An arginine on a loop of the target, a DUF930 domain-containing protein from Hyphomicrobiales, was the most distinctive residue of this site, ringed by aromatic and acidic side chains from the starting nanobody. Every structure and binding outcome described here was computed, not measured.

Target sequence: MVKPSRMLSEKVLDDPRSQDARKELSALAPADQVAQLCGLEAMAQVGAWSKDLLPDRVVAYAMTDPKMVGNAFSADGAALHSKREWYQLKFKCELSPDHKKVAAFEFLVGEPIPKKDWVEHSLSDEDGSLD

Starting nanobody: QVQLVESGGGMVQPGGSLRLSCAASGFTFSYYSMSWVRRAPGKGPEWVSVILRWFGLKSYADSVEGRFTISRDNAKNTLYLQMNSLKPEDTALYYCARDNYLDEDDFDYWGQGTQVTVSS

Structure prediction before any mutation:
């Protein structure tokens, strides 16, 4: 598990380029807000950790259901999308008590998920562009 | 060799419309967030709009929101900016830029720009 010392999602969300991301996050039910916030932290942290990955999607429940215990959101069977590939992702996301900020984060990027398995996990390779 | 080539600028009266295009080559276009940035005469660069690689989310500077629409066609490797209700203060050189949104660096590659002039 990689355990960064600096959380990234708050700075990312405060950026003027994050208007739609903030709007989408605030419109979600509370449980979905936690999953999306932790997914944003995962994408930012993996992007900072690797020169080769350009994360653009995280599915926290892709292979197993995530768990929420107190302020800890754990996803042992997540998937991360980058450059038209899906990767196994495991992460632990510790939230502030109001669930508005990530206080601690750790992750493990696993092997690419074979394309034959994507349909089973409801994963697609569609371009993320929305026009 | 990364290249970004803007086109579609010109002269237009206030209230008019223009559509800018940016042809991208030398990289896998769909992997990257893309921005429009403009530079008015005698001023520094002003960020205008972004389309993120994350879910295709879009954002706009307050000065253009509701009037401008960013879009992309990944099959054609092309970024667009539809500009409606143009004002004289929109007069600028408009640049297409590859956006490093998640990194602390803002933009790593720029086009040459296309001139938009709004005057009566």
């Amino acid at each position: 598990m990689v355990k960064p010392s600096r959380m990234l999602s708050e700075k990312v969300l405060d950026d003027p380029r994050s208007q739609d991301a903030r709007k989408e996050l605030s419109a979600l039910a509370p449980a979905d807000q936690v999953a999306q916030l932790c997914g944003l932290e995962a994408m930012a942290q993996v992007g900072a950790w690797s020169k080769d990955l350009l994360p653009d999607r995280v599915v926290a429940y892709a292979m197993t259901d995530p768990k929420m215990v107190g302020n800890a959101f754990s996803a042992d069977g997540a998937a991360l999308h980058s450059k038209r590939e899906w990767y196994q992702l495991k992460f632990k996301c510790e939230l502030s008590p109001d669930h508005k900020k990530v206080a601690a984060f750790e992750f493990l990027v696993g092997e690419p998920i074979p394309k034959k398995d994507w349909v089973e996990h409801s994963l697609s390779d569609e371009d993320g562009s929305l026009d | 060799q990364v290249q970004l080539v803007e086109s579609g600028g010109g002269m237009v009266q206030p209230g008019g419309s223009l559509r800018l295009s940016c042809a991208a080559s030398g990289f896998t276009f769909s992997y990257y967030s893309m921005s429009w940035v403009r530079r008015a005469p005698g001023k520094g660069p002003e960020w205008v709009s972004v389309i993120l690689r994350w879910f295709g989310l879009k954002s706009y500077a307050d000065s253009v929101e509701g009037r401008f629409t960013i879009s992309r066609d990944n099959a054609k490797n092309t970024l667009y900016l539809q500009m409606n209700s143009l004002k004289p203060e929109d007069t600028a050189l408009y640049y297409c830029a590859r956006d490093n949104y998640l990194d602390e660096d803002d933009f790593d590659y720029w086009g040459q720009g296309t001139q938009v002039t709004v005057s009566s």

With each chain numbered sequentially, rather than by an antibody scheme, that arginine was R17. The binder's CDR3 formed salt bridges to it, while CDR2 reached across to target M43 and the stretch from L54 to D56. Each variant was compared with the parent sequence, meaning the best design up to that point.

## Variant 1: V50W

V50W put a bulky indole in place of a CDR2 valine that rested against target R17. The variant was a poorer predicted binder and was set aside. It could not be placed reliably on the target, so crowding beside the arginine is only a plausible explanation.

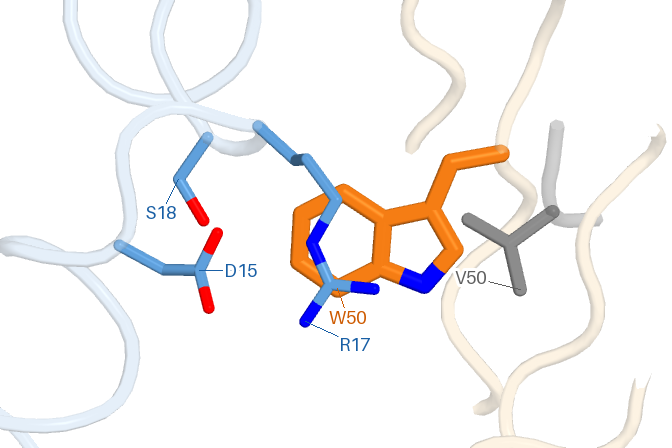
V50W is shown with the old side chain in gray, the new one in orange, and target D15, R17 and S18 in blue. The close-ups each come from a single predicted structure, whose polar contacts are dashed; a bond that most other predictions lack is treated as absent in the text.

## Variant 2: F55Y

F55Y added a hydroxyl to a CDR2 ring that only grazed target D56 and G128. This gave a better predicted binder, which became the parent sequence. The tyrosine lay against target M43 and R57, made a main-chain hydrogen bond with D56, and bonded to the backbone of V58. The hydroxyl probably anchored the ring where it could pack well.

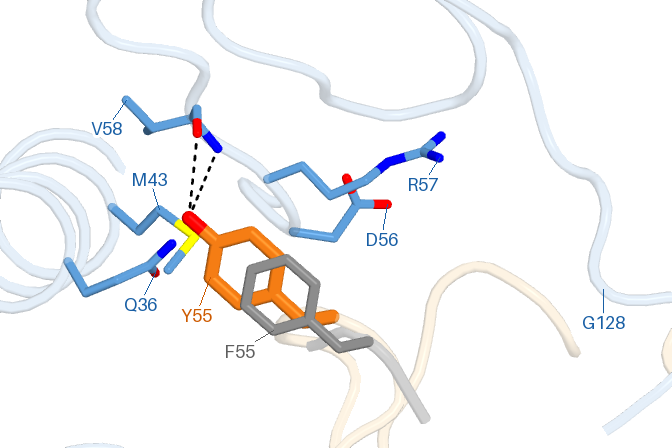
F55Y is shown with target M43, D56, R57 and V58.

## Variant 3: L102N

In CDR3, L102N exchanged a leucine touching target V12 for a polar residue of similar size. The result was a poorer predicted binder, so leucine stayed. The asparagine found no lasting partner, and several packing contacts elsewhere disappeared, although binder D103 gained a salt bridge to target K11. A hydrophobic residue here may have helped seat the loop.

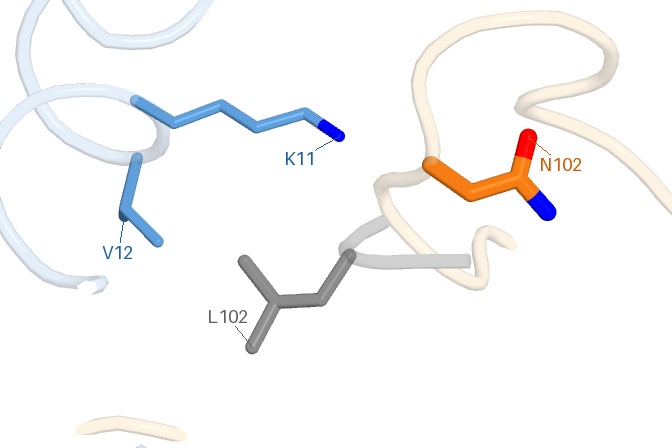
L102N appears beside target K11 and V12.

## Variant 4: D99E

D99E lengthened by one methylene a CDR3 side chain that lay against target R17 and formed a salt bridge with it. Despite keeping the charge, the variant was a far poorer predicted binder and was dropped. No dependable complex emerged, but the pairing with arginine may have required the shorter reach of aspartate.

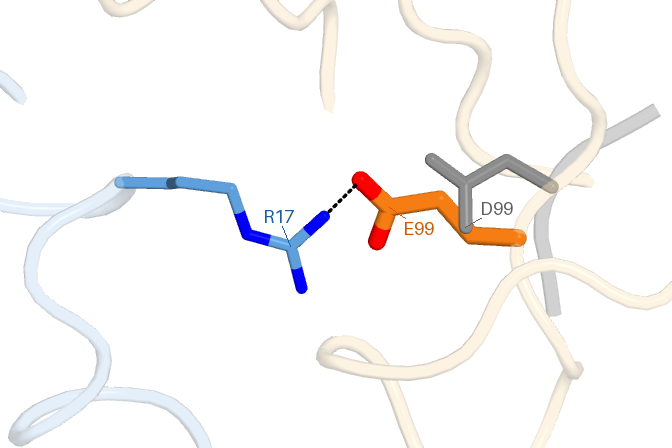
D99E is drawn with target R17.

## Variant 5: S59H+D106Y

S59H+D106Y altered two binder residues touching target R17. The serine hydrogen-bonded to the target backbone at R17, Q19 and D20, and the aspartate paired with the arginine's charge. Together the substitutions made a far poorer predicted binder, and neither was kept. The model settled on no convincing arrangement, and this variant alone could not apportion the blame.

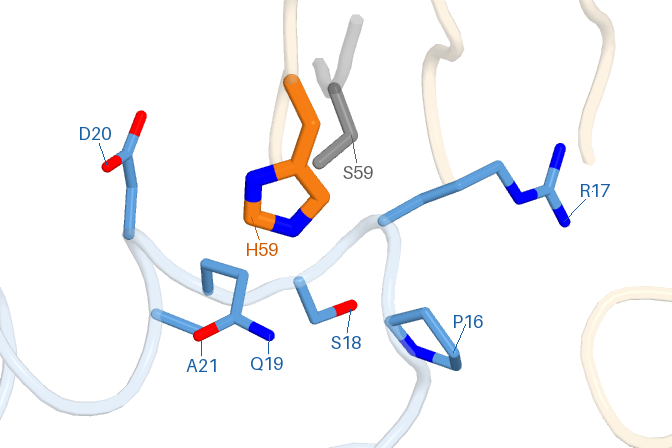
S59H is shown against the target stretch from P16 to A21.

## Variant 6: R53P

R53P replaced a CDR2 arginine that ran along target L54, P55 and D56 and bonded to the P55 backbone. A far poorer predicted binder resulted, leaving the parent sequence unchanged. Its position on the target was uncertain. Proline cannot donate a hydrogen bond and restricts the backbone, so it may have both removed a contact and distorted CDR2.

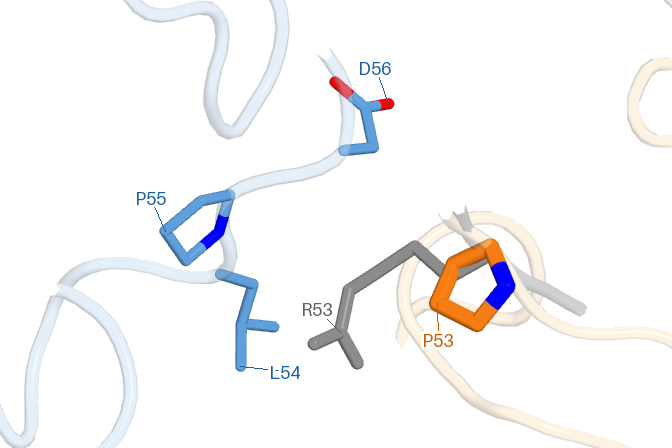
R53P appears with target L54, P55 and D56.

## Variant 7: D106W

D106W swapped one of the CDR3 aspartates salt-bridged to target R17 for tryptophan. The variant was about as good a predicted binder as the parent sequence, which was retained. The indole leaned on target P16 and R17, while two hydrogen bonds elsewhere and binder L102's contact with target V12 were lost. New packing apparently offset the losses. This tolerance of an aromatic cast suspicion on S59H in the earlier pair, without proving it responsible.

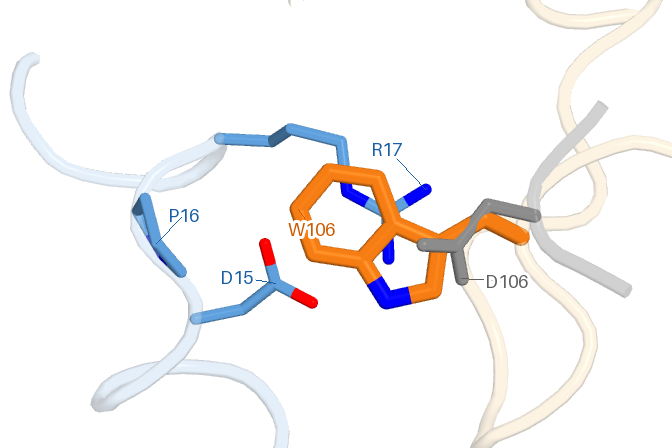
D106W is shown beside target D15, P16 and R17.

## Variant 8: Y55T

Y55T put threonine where the binder's tyrosine contacted target M43 and the strand from D56 to V58. It was a far poorer predicted binder, and tyrosine remained. There was no trustworthy complex to inspect. Taken with the phenylalanine result, this suggested that the position needed both a ring and a hydroxyl at its far end.

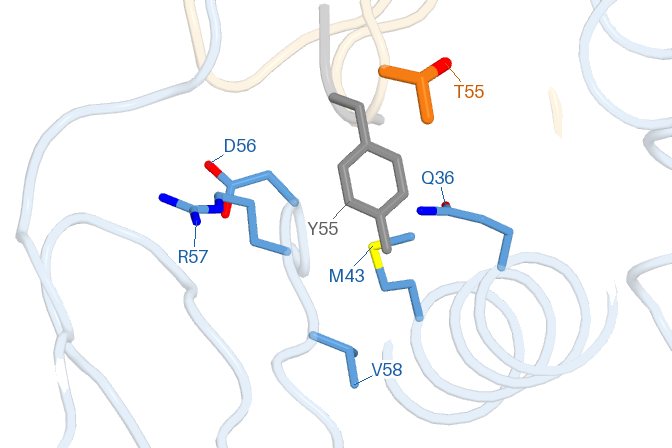
Y55T is drawn with target M43, D56, R57 and V58.

## Variant 9: S59P

S59P changed only the binder serine that bonded to the backbone of target R17, Q19 and D20. This variant was rejected as a far poorer predicted binder, with no well-defined placement. Proline lacks the hydroxyl and could also have disturbed the binder's own strand. A need for a small polar side chain would fit both this result and the histidine-containing pair.

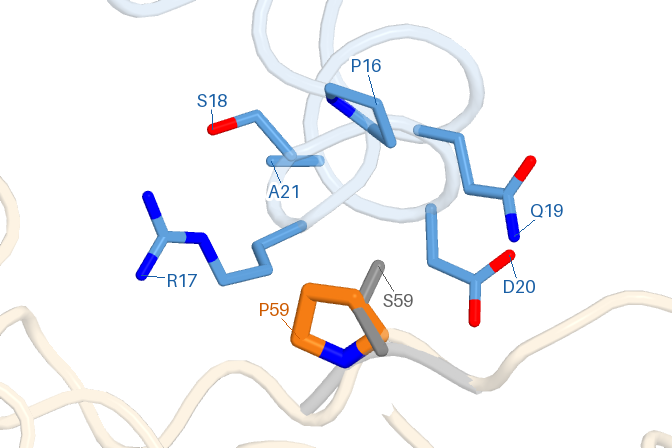
The S59P variant is laid onto the earlier design's pose, beside target P16 through A21.

## Variant 10: Y101G

Y101G removed a CDR3 ring that touched target V12 and R17, at a position whose backbone also bonded to the arginine. The variant proved a poorer predicted binder and went no further. Glycine made no consistent contact, and binder V50 and S59 stopped packing against target R17, although binder L102 now reached it. The ring probably helped hold the arginine among its partners.

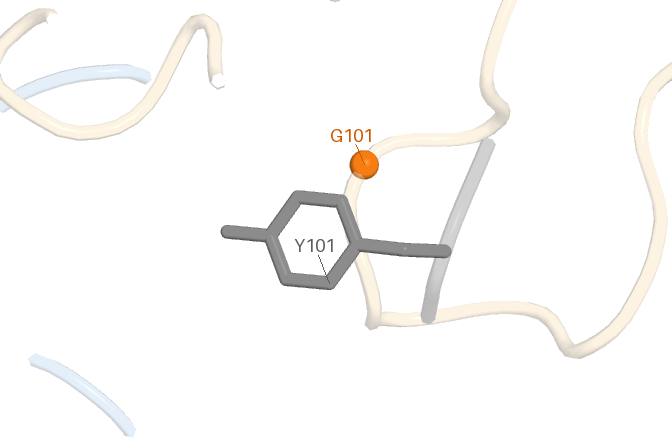
Y101G is shown with the old binder laid onto the new pose and no target residue near enough to draw.

## Variant 11: R53G+W54S

R53G+W54S shrank two CDR2 neighbours. The arginine had lain along target L54 to D56, the tryptophan had covered target V12, L40, M43 and A44, and both had bonded to the target backbone at P55. The pair gave a poorer predicted binder and was not carried forward. Glycine scarcely reached target D56, while serine bonded to target D56 and G128 and touched D127. Binder Y55 also lost its hold on target M43 and D56. The new polar contacts seemingly did not repay the lost packing, though neither substitution was tested alone.

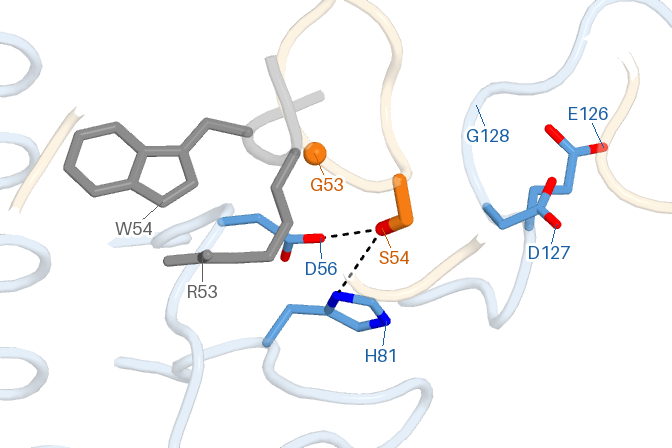
R53G+W54S is shown near target D56, D127 and G128, with the old binder laid onto the new pose.

## Variant 12: Y31D+W54I

Y31D+W54I replaced a CDR1 tyrosine touching target L54 and K83, along with the tryptophan on the hydrophobic patch around target M43. The combination was a better predicted binder and became the parent sequence. Aspartate touched target K83 without a salt bridge, and isoleucine sat against target M43 and D56. These reduced contacts did not explain the gain.

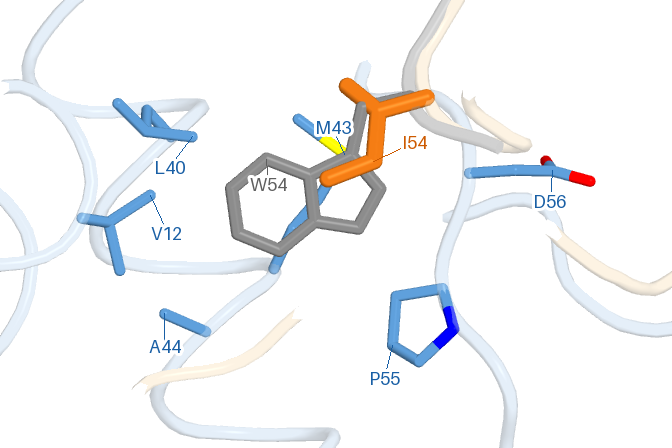
W54I appears with target V12, L40, M43, A44 and D56.

## Variant 13: D31Y

D31Y returned the binder aspartate beside target K83 to tyrosine. A better predicted binder again, this variant took over as the parent sequence. The ring lay against target K83 and R84, whose long side chains probably offered it a useful packing surface. The reversion also isolated W54I as the helpful half of the previous pair, perhaps because a compact hydrophobic residue fitted more easily there.

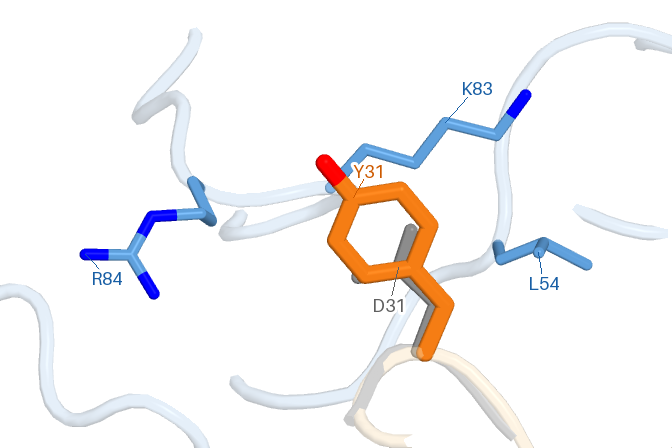
D31Y is drawn with target L54, K83 and R84.

## Variant 14: V50W

V50W again replaced the valine against target R17, now in a binder carrying I54 and Y55. It was a poorer predicted binder here too, and valine was kept. This time the indole could be seen against target P16 and R17, bonding to the arginine's backbone. However, binder S59 and Y60 lost their hydrogen bonds to target Q19, suggesting that the extra bulk displaced neighbouring contacts.

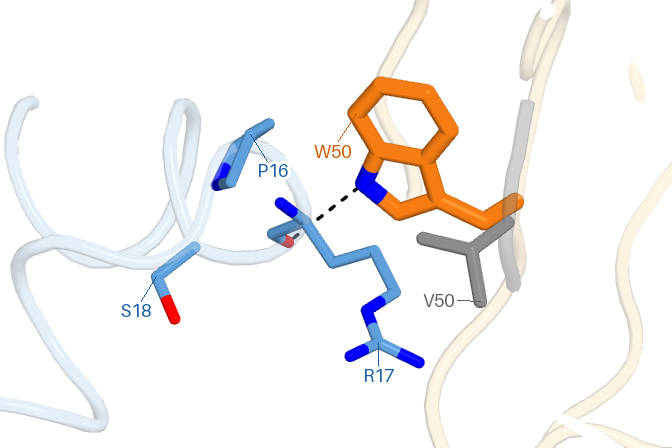
V50W is shown beside target P16, R17 and S18.

## Variant 15: Y101F

Y101F took the hydroxyl from a CDR3 tyrosine that now touched target V12, R17 and S18 and hydrogen-bonded to S18. The variant was a better predicted binder and was adopted. Phenylalanine rested on target D15 and R17, while binder S59 and E65 lost bonds to target Q19 and binder L102 left target V12. The contacts offered no clear reason for the gain, but comparison with glycine suggested that the ring was the useful part.

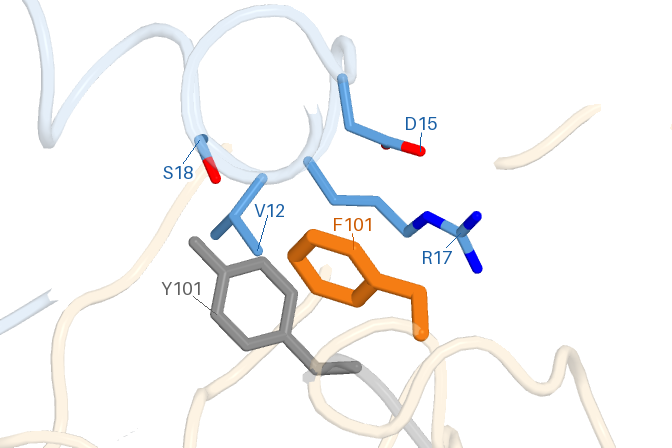
Y101F appears with target V12, D15, R17 and S18.

## The resulting design

The best design overall carried W54I+F55Y+Y101F. It was a far better predicted binder than the starting nanobody, with a confidently modelled interface.

Final sequence: QVQLVESGGGMVQPGGSLRLSCAASGFTFSYYSMSWVRRAPGKGPEWVSVILRIYGLKSYADSVEGRFTISRDNAKNTLYLQMNSLKPEDTALYYCARDNFLDEDDFDYWGQGTQVTVSS

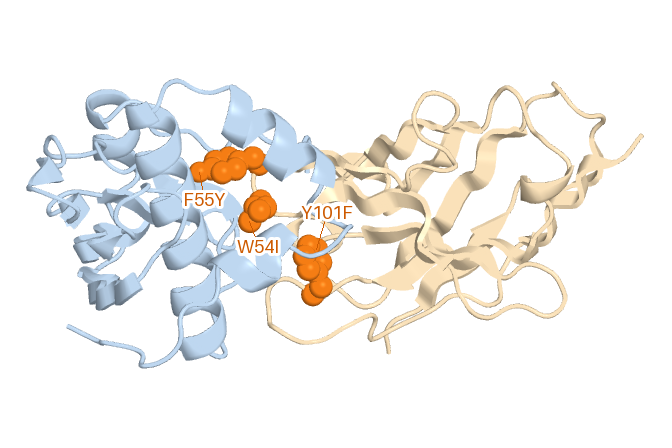
The whole final complex is shown with the target in pale blue, the binder in pale orange, and side chains that differ from the start as orange spheres.

The predictions favored a binder that enclosed target R17 with a small valine at 50, a hydrogen-bonding serine at 59, a short aspartate at 99 and a ring at 101, preferably phenylalanine. Binder position 106 accepted either aspartate or tryptophan, and leucine was preferred to asparagine at 102. Around target M43 and the nearby strand, they favored binder arginine at 53, isoleucine at 54 and a tyrosine at 55 able to reach the target backbone. Tyrosine at binder position 31 suited target K83 and R84 better than an acid did.

The predictions disfavored extra bulk at binder position 50, extra length at 99, proline at 53 or 59, and loss of the ring at 55 or 101.